# Nanobody mutations against an anti-sigma factor antagonist

The target is the anti-sigma factor antagonist from a Leptospiraceae bacterium.

Target sequence: MSSDFNEEAEILSVVIQSGELLAIRLNEDLKMENAPEFFEGFQQALEDTHSTVVVDFSRIRFVDSSGVGILLKCAHSIRNRGGRFRILGLSRALLSVFKLAGLLKIFEVMENEQAQKEYPALFE

Starting nanobody, numbered sequentially along the chain: QVQLQESGGGLVQAGGSLRLSCAASGSIGSILALGWYRQAPGKLRELVAAITVGDVTDYADSVKGRFTISRDNAKNTVYLQMNSLKAEDTAVYYCNALFTSRREYYNYWGQGTQVTVSS

Here is the predicted structure of the unmutated complex.
């Protein structure tokens, strides 16, 4: 069902929703104030056929602890179905934060070069 | 301000155990991760173990199965239980706290505690 459009960017855009792949892009920094909205949009976009979820961080520069918590909730949900949850497009600063937090493996963080080869539609 | 105080280091024989503790005090914002890093002479500082919001843990491959990270949220304290210690575990161990406040990341390190494993 269509809702009223907000001409400002939504928290996420669905880039690929086809076959086994759901690729979404974050449009705003992920914080306590919008983490529930992100989770709802993620759940609405997710279909039973999706076995790989990719979240593109290329437009954002900050994630607080609530944002990390909701990402972990999403990752756990996908892995409970036998799927893969992957993050790509981290800025250099965010990559350092995720590395210090020990999150690179849990989120299957991709190098930008590999990500561009596997998911070129996210880079267009 | 946040202060990190480590304890529990020392000299131990190979095969032995030590438990490190790190208490965080001061004005603590939203904790993103707590962890332990180590640095041996002439080497880069490396991750040993981290525990994140939601209690997700990560370990260096070299310590998996021997080391366990845990935390006590009521005391803002993180622990590293180190079992089956080896000579290559000899290093200065640093507590690390990563948290957020006002859209900024804050990364605090403890002073370090020496762990020495002898044969």
């Amino acid at each position: 069902m269509s809702s009223d459009f907000n001409e400002e960017a939504e928290i996420l855009s669905v880039v690929i929703q086809s076959g086994e792949l759901l690729a979404i892009r974050l449009n705003e920094d992920l914080k306590m104030e919008n983490a529930p909205e992100f989770f709802e949009g993620f759940q609405q976009a997710l279909e039973d056929t999706h076995s790989t979820v990719v979240v593109d961080f290329s437009r954002i520069r900050f994630v607080d602890s609530s944002g990390v918590g909701i990402l972990l909730k999403c990752a756990h949900s996908i892995r409970n179905r036998g799927g893969r949850f992957r993050i790509l497009g981290l800025s250099r600063a965010l990559l350092s934060v995720f590395k210090l937090a020990g999150l690179l493996k849990i989120f299957e963080v991709m190098e930008n070069e590999q990500a561009q080869k596997e998911y070129p539609a996210l880079f267009e | 301000q946040v202060q990190l105080q480590e304890s529990g280091g020392g000299l131990v024989q190979a095969g032995g155990s030590l438990r490190l503790s790190c208490a965080a005090s001061g004005s603590i914002g939203s904790i993103l991760a707590l962890g332990w890093y180590r640095q041996a002479p002439g080497k880069l500082r490396e991750l040993v173990a981290a525990i994140t919001v939601g209690d997700v843990t990560d370990y260096a491959d070299s310590v998996k199965g021997r080391f366990t990270i845990s935390r006590d949220n009521a005391k803002n304290t993180v622990y590293l239980q180190m079992n089956s210690l080896k000579a290559e575990d000899t290093a200065v161990y640093y507590c690390n706290a990563l948290f957020t406040s006002r859209r900024e990341y804050y990364n605090y390190w403890g002073q370090g505690t020496q762990v020495t494993v002898s044969s």

All structures and effects on binding are computed, and none has been tested by experiment.

## Tyr59Trp

In the binder's CDR2, Tyr59 hydrogen-bonds through its backbone to target Lys105. Tryptophan is predicted to be tolerated, with no real gain, so the starting sequence remains the working design. The hydrogen bond persists, probably because it does not depend on the side chain. Binder Lys64 also ceases to lie near the like-charged Lys105.

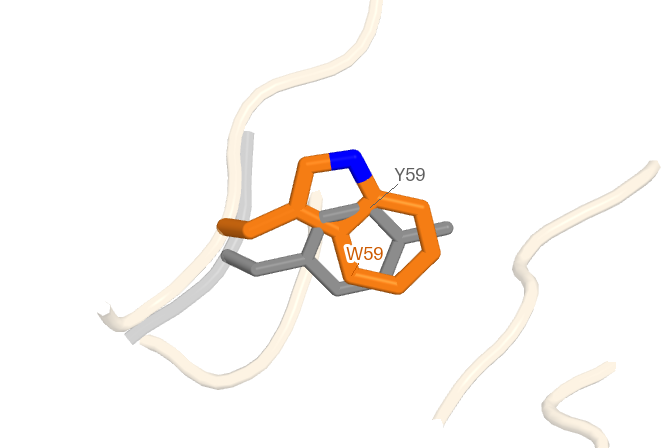
Tyr59Trp, with the old side chain gray and the new one orange; target residues, blue in the close-ups, are too distant to appear here. Here and below, any dashes link polar atoms that lie close in one sampled model; some don't hold up in repeat predictions, and the text doesn't count them.

## Val56Glu

Val56, also in CDR2, rests against target Leu72. The glutamate candidate is disfavored by the calculation and dropped. It has no reliable modeled pose, plausibly because a carboxylate is costly to bury against leucine.

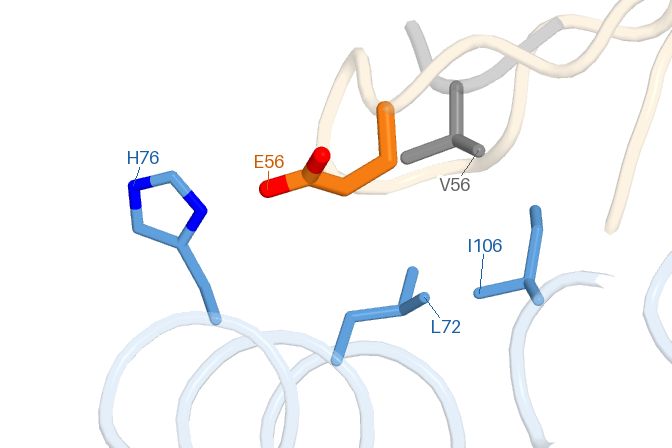
Val56Glu near target Leu72, His76 and Ile106.

## Tyr105Asn

Tyr105 in CDR3 touches target Phe62, Leu94 and Val97 and hydrogen-bonds to the backbone of Val63. Asparagine is predicted to be severely damaging. The binder's placement becomes uncertain, which suggests that a short amide can neither cover this hydrophobic patch nor reach the backbone.

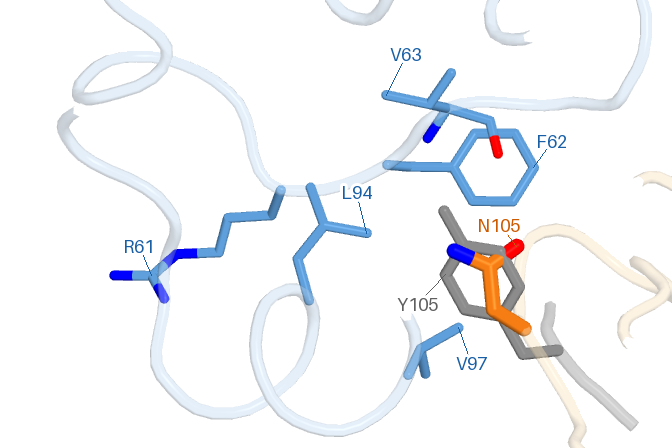
Tyr105Asn near target Phe62, Val63, Leu94 and Val97.

## Val56Met/Thr100Met

Binder Val56 contacts target Leu72, while Thr100 in CDR3 lies against target Phe62. The double methionine candidate scores far below the working design. No dependable complex emerges. Longer, flexible side chains may fit poorly, but either mutation could be responsible.

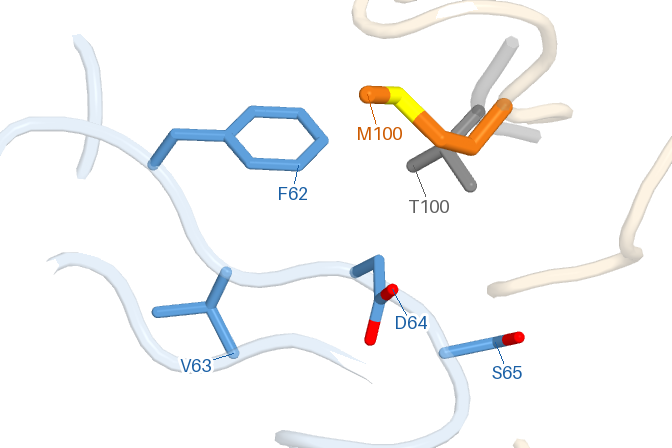
Thr100Met, overlaid on the earlier design's pose, near target Phe62, Val63, Asp64 and Ser65.

## Asp58Tyr/Glu104Pro

Asp58 in CDR2 touches target Gly102 and forms a salt bridge with target Lys105; Glu104 in CDR3 only grazes target Phe62. This pair comes out far behind in the prediction, without a well-defined pose. Tyrosine cannot supply the salt bridge, and proline may distort CDR3, so there are two possible causes.

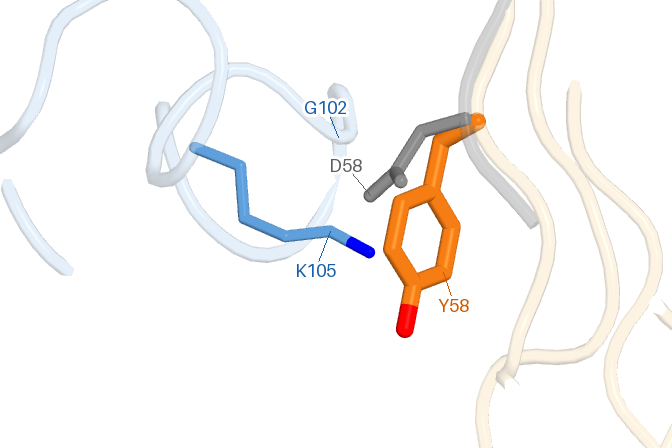
Asp58Tyr, overlaid on the earlier design's pose, near target Gly102 and Lys105.

## Leu98Phe/Thr100Leu/Arg103Val

In CDR3, Leu98 contacts target Val97, and Thr100 and Arg103 both meet target Phe62. Arg103 also pairs with target Asp29 while lying near the like-charged Lys31. The calculation strongly disfavors the candidate and cannot place it with confidence. Crowding at positions 98 and 100 could contribute, as could the removal of a salt bridge.

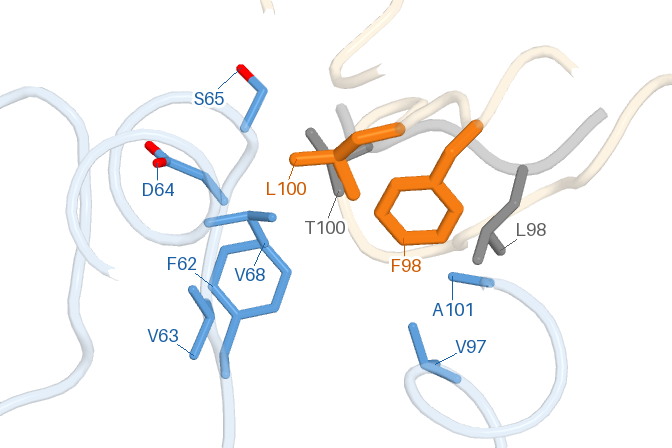
Thr100Leu and Leu98Phe near target Phe62, Val68, Val97 and Ala101.

## Tyr59Trp/Tyr105Trp

Binder Tyr59 makes its backbone bond to target Lys105, and binder Tyr105 covers the patch around target Phe62. Replacing both with tryptophan is predicted to be highly damaging, and leaves the pose unresolved. Because Tyr59Trp alone is tolerated, position 105 is the likelier cause. Tryptophan is bulkier and lacks tyrosine's hydroxyl, so aromatic character alone seems insufficient.

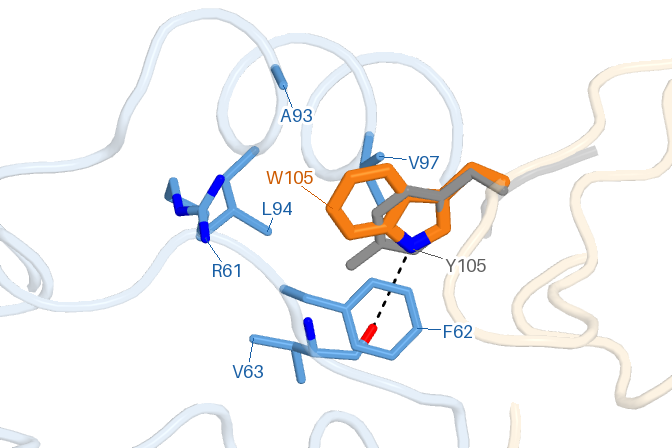
Tyr105Trp near target Phe62, Val63, Leu94 and Val97.

## Leu32Met/Ala33Leu/Arg103Gly

In CDR1, Leu32 touches target Ser65 and Val68, and Ala33 sits against target Ala101. Binder Arg103 contacts target Asp29 and Phe62. The candidate scores well below the working design, and no trustworthy pose is found. Leucine may be too large for the alanine's space, while glycine removes the side chain at 103; these effects cannot be separated.

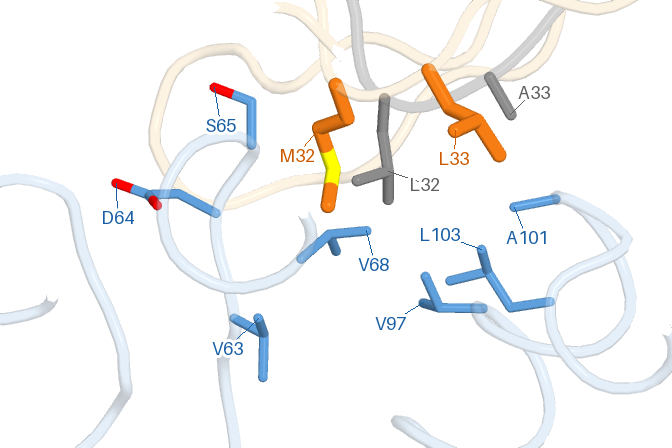
Leu32Met and Ala33Leu near target Ser65, Val68, Val97 and Ala101.

## Val56Tyr

The binder's Val56 reaches only Leu72 on the target. Tyrosine is strongly favored by the calculation, and this candidate becomes the working design. The ring keeps Leu72 and extends to target Ile106, although binder Tyr37 loses its packing against target Leu100. A large ring probably covers hydrophobic surface that valine leaves exposed.

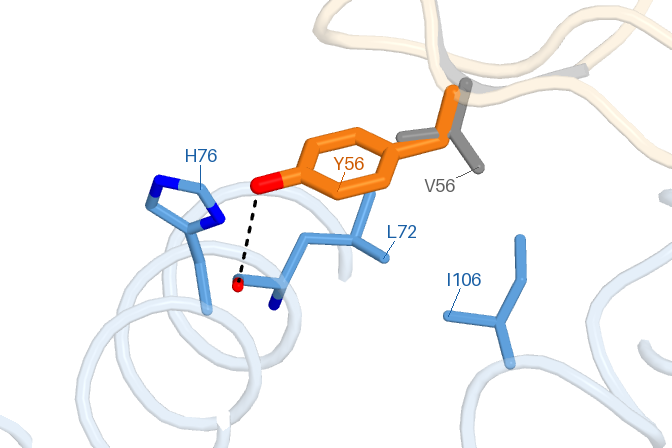
Val56Tyr near target Leu72, His76 and Ile106.

## Tyr56Leu/Thr57Val/Leu98Tyr

Binder Tyr56 now spans target Leu72 and Ile106, Thr57 has no consistent partner, and Leu98 touches target Val97. The combination falls far behind in the prediction, with no settled binding geometry. Losing the ring at 56 is a plausible cause, but so is forcing one in at 98.

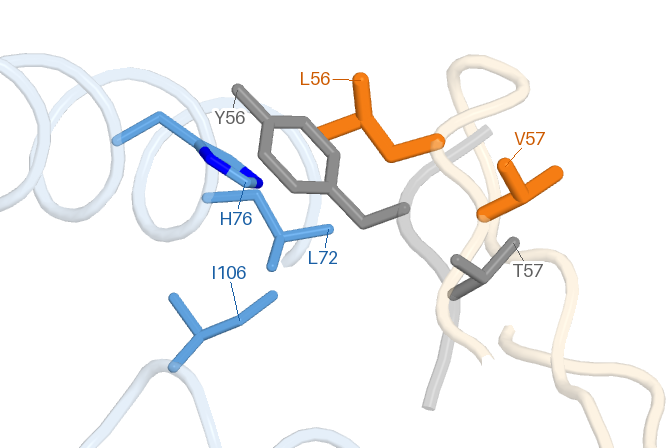
Tyr56Leu and Thr57Val near target Leu72, His76 and Ile106.

## Thr52Val

In the working design, Thr52 of CDR2 contacts target Ala101 and Leu103. Valine scores below it and is not kept. The new side chain retains Leu103 but loses Ala101. The two amino acids have similar shapes, so the hydroxyl may matter, though the contacts do not show how.

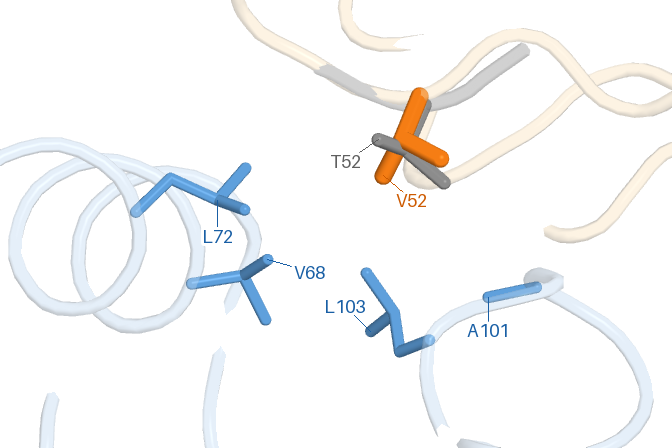
Thr52Val near target Val68, Leu72, Ala101 and Leu103.

## Asp58Glu/Arg103Asp

Binder Asp58 meets target Gly102 and Lys105, forming a salt bridge with the lysine. Binder Arg103 lies on target Phe62, attracted to Asp29 but close to the positive Lys31. The pair is predicted to be advantageous, and both mutations enter the working design.

Glu58 preserves the aspartate's contacts, while Asp103 stays on Phe62 and forms a salt bridge with Lys31. Elsewhere, binder Thr52 loses target Leu103, and binder Tyr59 loses its backbone bond. Turning repulsion from Lys31 into attraction may explain the gain, but neither mutation is tested alone.

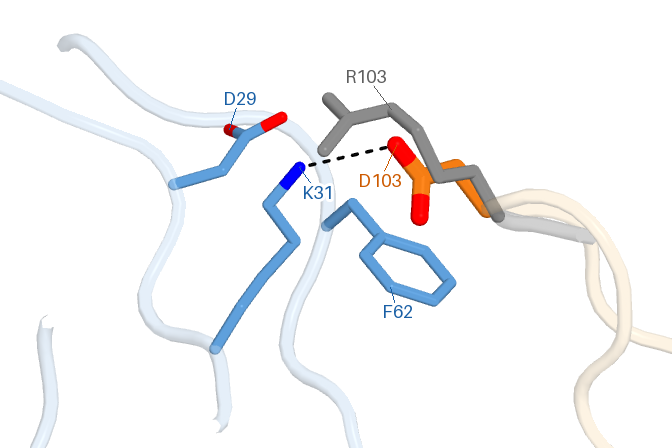
Arg103Asp near target Asp29, Lys31 and Phe62.

## Ala33Val/Tyr56Leu/Glu104Asp

Binder Ala33 faces target Ala101, Tyr56 now touches target Leu72, His76, Leu103 and Ile106, and Glu104 brushes target Phe62. The calculation heavily disfavors this candidate and yields no convincing pose. Leucine may cover less surface than tyrosine, and valine may crowd Ala101, but the individual costs are unknown.

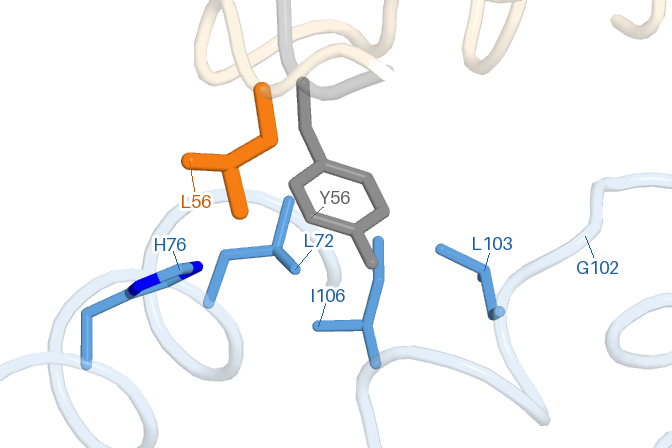
Tyr56Leu near target Leu72, His76, Leu103 and Ile106.

## Leu32Pro/Tyr56Gly/Tyr105Arg

Binder Leu32 contacts target Ser65 and Val68, Tyr56 covers the surface around target Leu72, and Tyr105 lies on the Phe62 patch. Together, the mutations are predicted to be very damaging. The pose is indeterminate, perhaps because all three CDRs give up hydrophobic packing at once.

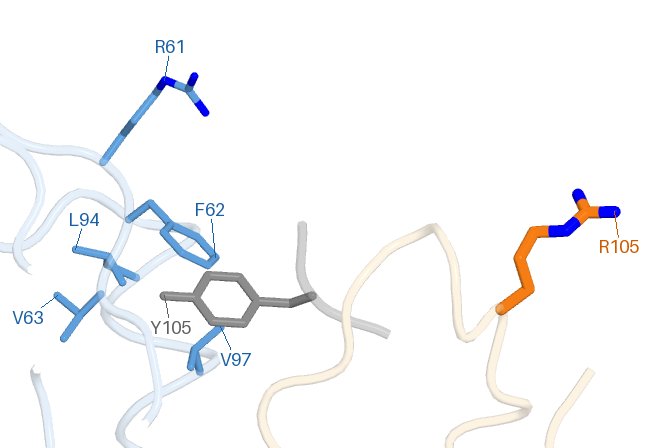
Tyr105Arg, overlaid on the earlier design's pose, near target Phe62, Val63, Leu94 and Val97.

## Asn96Ser/Tyr105Val

Asn96 in CDR3 has only a glancing contact with target Leu100, whereas binder Tyr105 engages target Phe62, Val63, Leu94 and Val97. The candidate scores far below the working design.

Ser96 has no stable contact, and Val105 keeps only Val97, without the hydrogen bond. Binder Val53 also loses target Ser65, and Tyr56 loses target Leu103 and Ile106. Removing Tyr105 probably loosens the wider interface, though Asn96Ser may contribute.

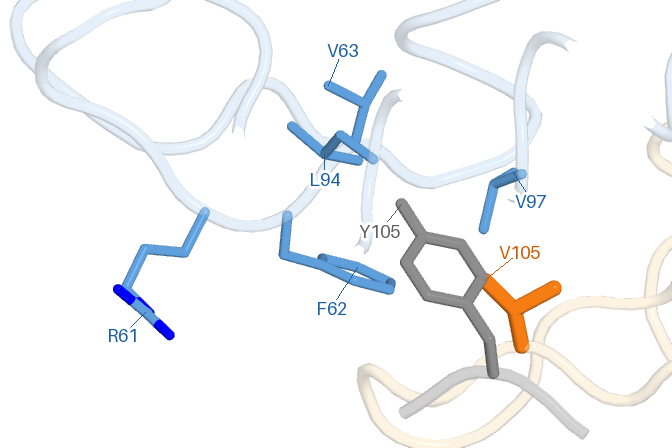
Tyr105Val near target Phe62, Val63, Leu94 and Val97.

## Asn107Val

Asn107 in CDR3 makes marginal contact with target Leu100. Valine comes out about level in the prediction, so asparagine stays. Val107 does pack against Leu100, which shows that an added hydrophobic contact need not improve predicted binding.

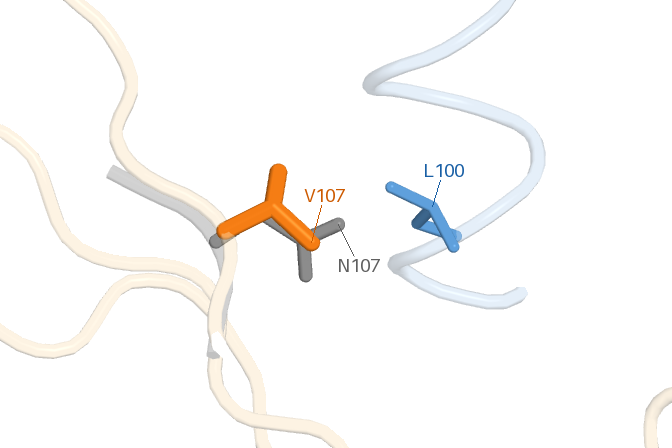
Asn107Val beside target Leu100.

## Leu32Phe/Gly54Ala/Leu98Ile

Binder Leu32 touches target Ser65 and Val68, Gly54 in CDR2 has no regular partner, and Leu98 rests on target Val97. This candidate comes out ahead in the prediction, and all three mutations join the working design.

Phe32 keeps the leucine's partners and adds target Asp64, Val97 and Ala101. Ile98 shifts to target Leu100, Ala54 still makes no lasting contact, and binder Asp103 now lies near the like-charged target Asp29. The ring's broader packing is a likely source of the gain, but its effect is not isolated.

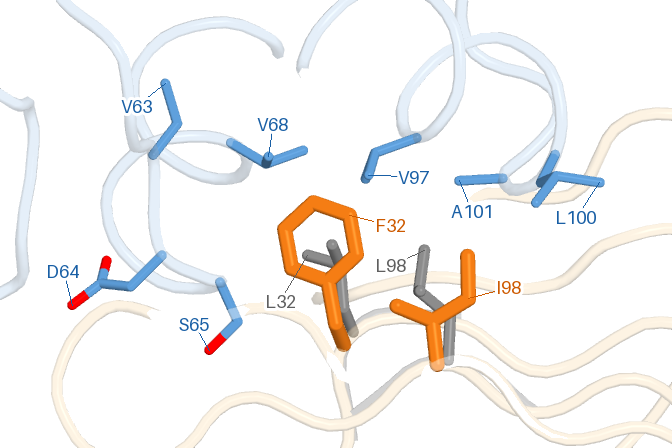
Leu32Phe and Leu98Ile near target Asp64, Ser65, Val68, Val97, Leu100 and Ala101.

## Tyr56Ile/Ile98Leu/Asp103Arg

Binder Tyr56 contacts target Leu72, Leu103 and Ile106, and Ile98 touches target Leu100. Binder Asp103 lies on target Phe62 and pairs with Lys31, close to Asp29. The candidate is disfavored by the calculation and set aside.

Ile56 keeps the tyrosine's partners, and Leu98 returns to target Val97. Arg103 packs against Phe62 and the like-charged Lys31 without regaining its salt bridge to Asp29. Poorer charge pairing may explain the decline, although the other mutations could share the cost.

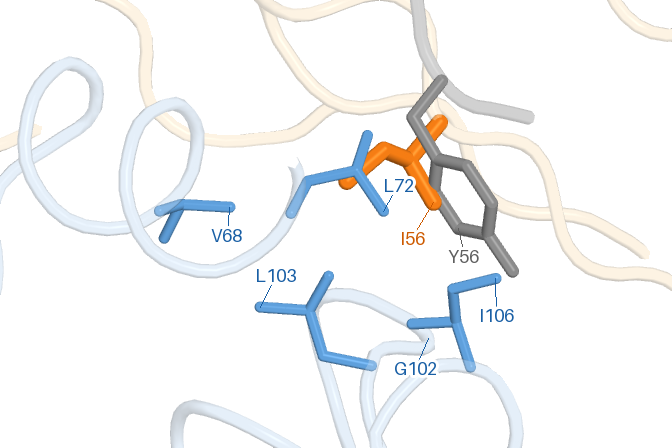
Tyr56Ile near target Val68, Leu72, Leu103 and Ile106.

## The resulting design

The best design carries Leu32Phe/Gly54Ala/Val56Tyr/Asp58Glu/Leu98Ile/Arg103Asp. It scores far above the starting nanobody in the prediction, and its interface is modeled with confidence.

Final sequence: QVQLQESGGGLVQAGGSLRLSCAASGSIGSIFALGWYRQAPGKLRELVAAITVADYTEYADSVKGRFTISRDNAKNTVYLQMNSLKAEDTAVYYCNAIFTSRDEYYNYWGQGTQVTVSS

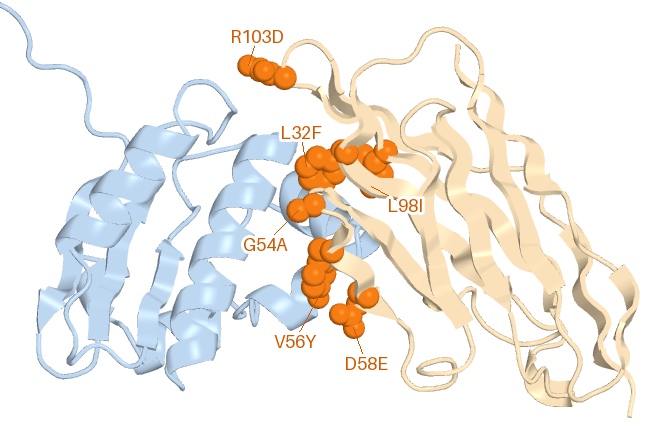
The whole final complex, with the target pale blue, the binder pale orange and side chains that differ from the start as orange spheres.

## What the predictions favor on this target

The predictions favor an aromatic side chain from each CDR. Tyr56, the only gain traced to a single mutation, covers target Leu72, Leu103 and Ile106. Tyr105 packs on target Phe62, Leu94 and Val97 and bonds to the Val63 backbone; every candidate replacing it falls far behind. Phe32, favored as part of a combination, reaches from target Asp64, Ser65 and Val68 to Val97 and Ala101.

Around these rings, the preferred design keeps a small Ala33 against target Ala101 and Thr100 against target Phe62. Binder Tyr37, Ile98 and Trp109 surround target Leu100, with Tyr37 also bonding to its backbone. Acidic side chains appear to suit the target's lysines: binder Glu58 and Asp61 pair with Lys105, and binder Asp103 pairs with Lys31.

The calculations argue against glutamate at binder position 56, valine at 52 and replacing Tyr105. On the weaker evidence of combined mutations, they also discourage enlarging binder residues 33 or 100, placing a ring at 98, or removing the acidic side chain at 58.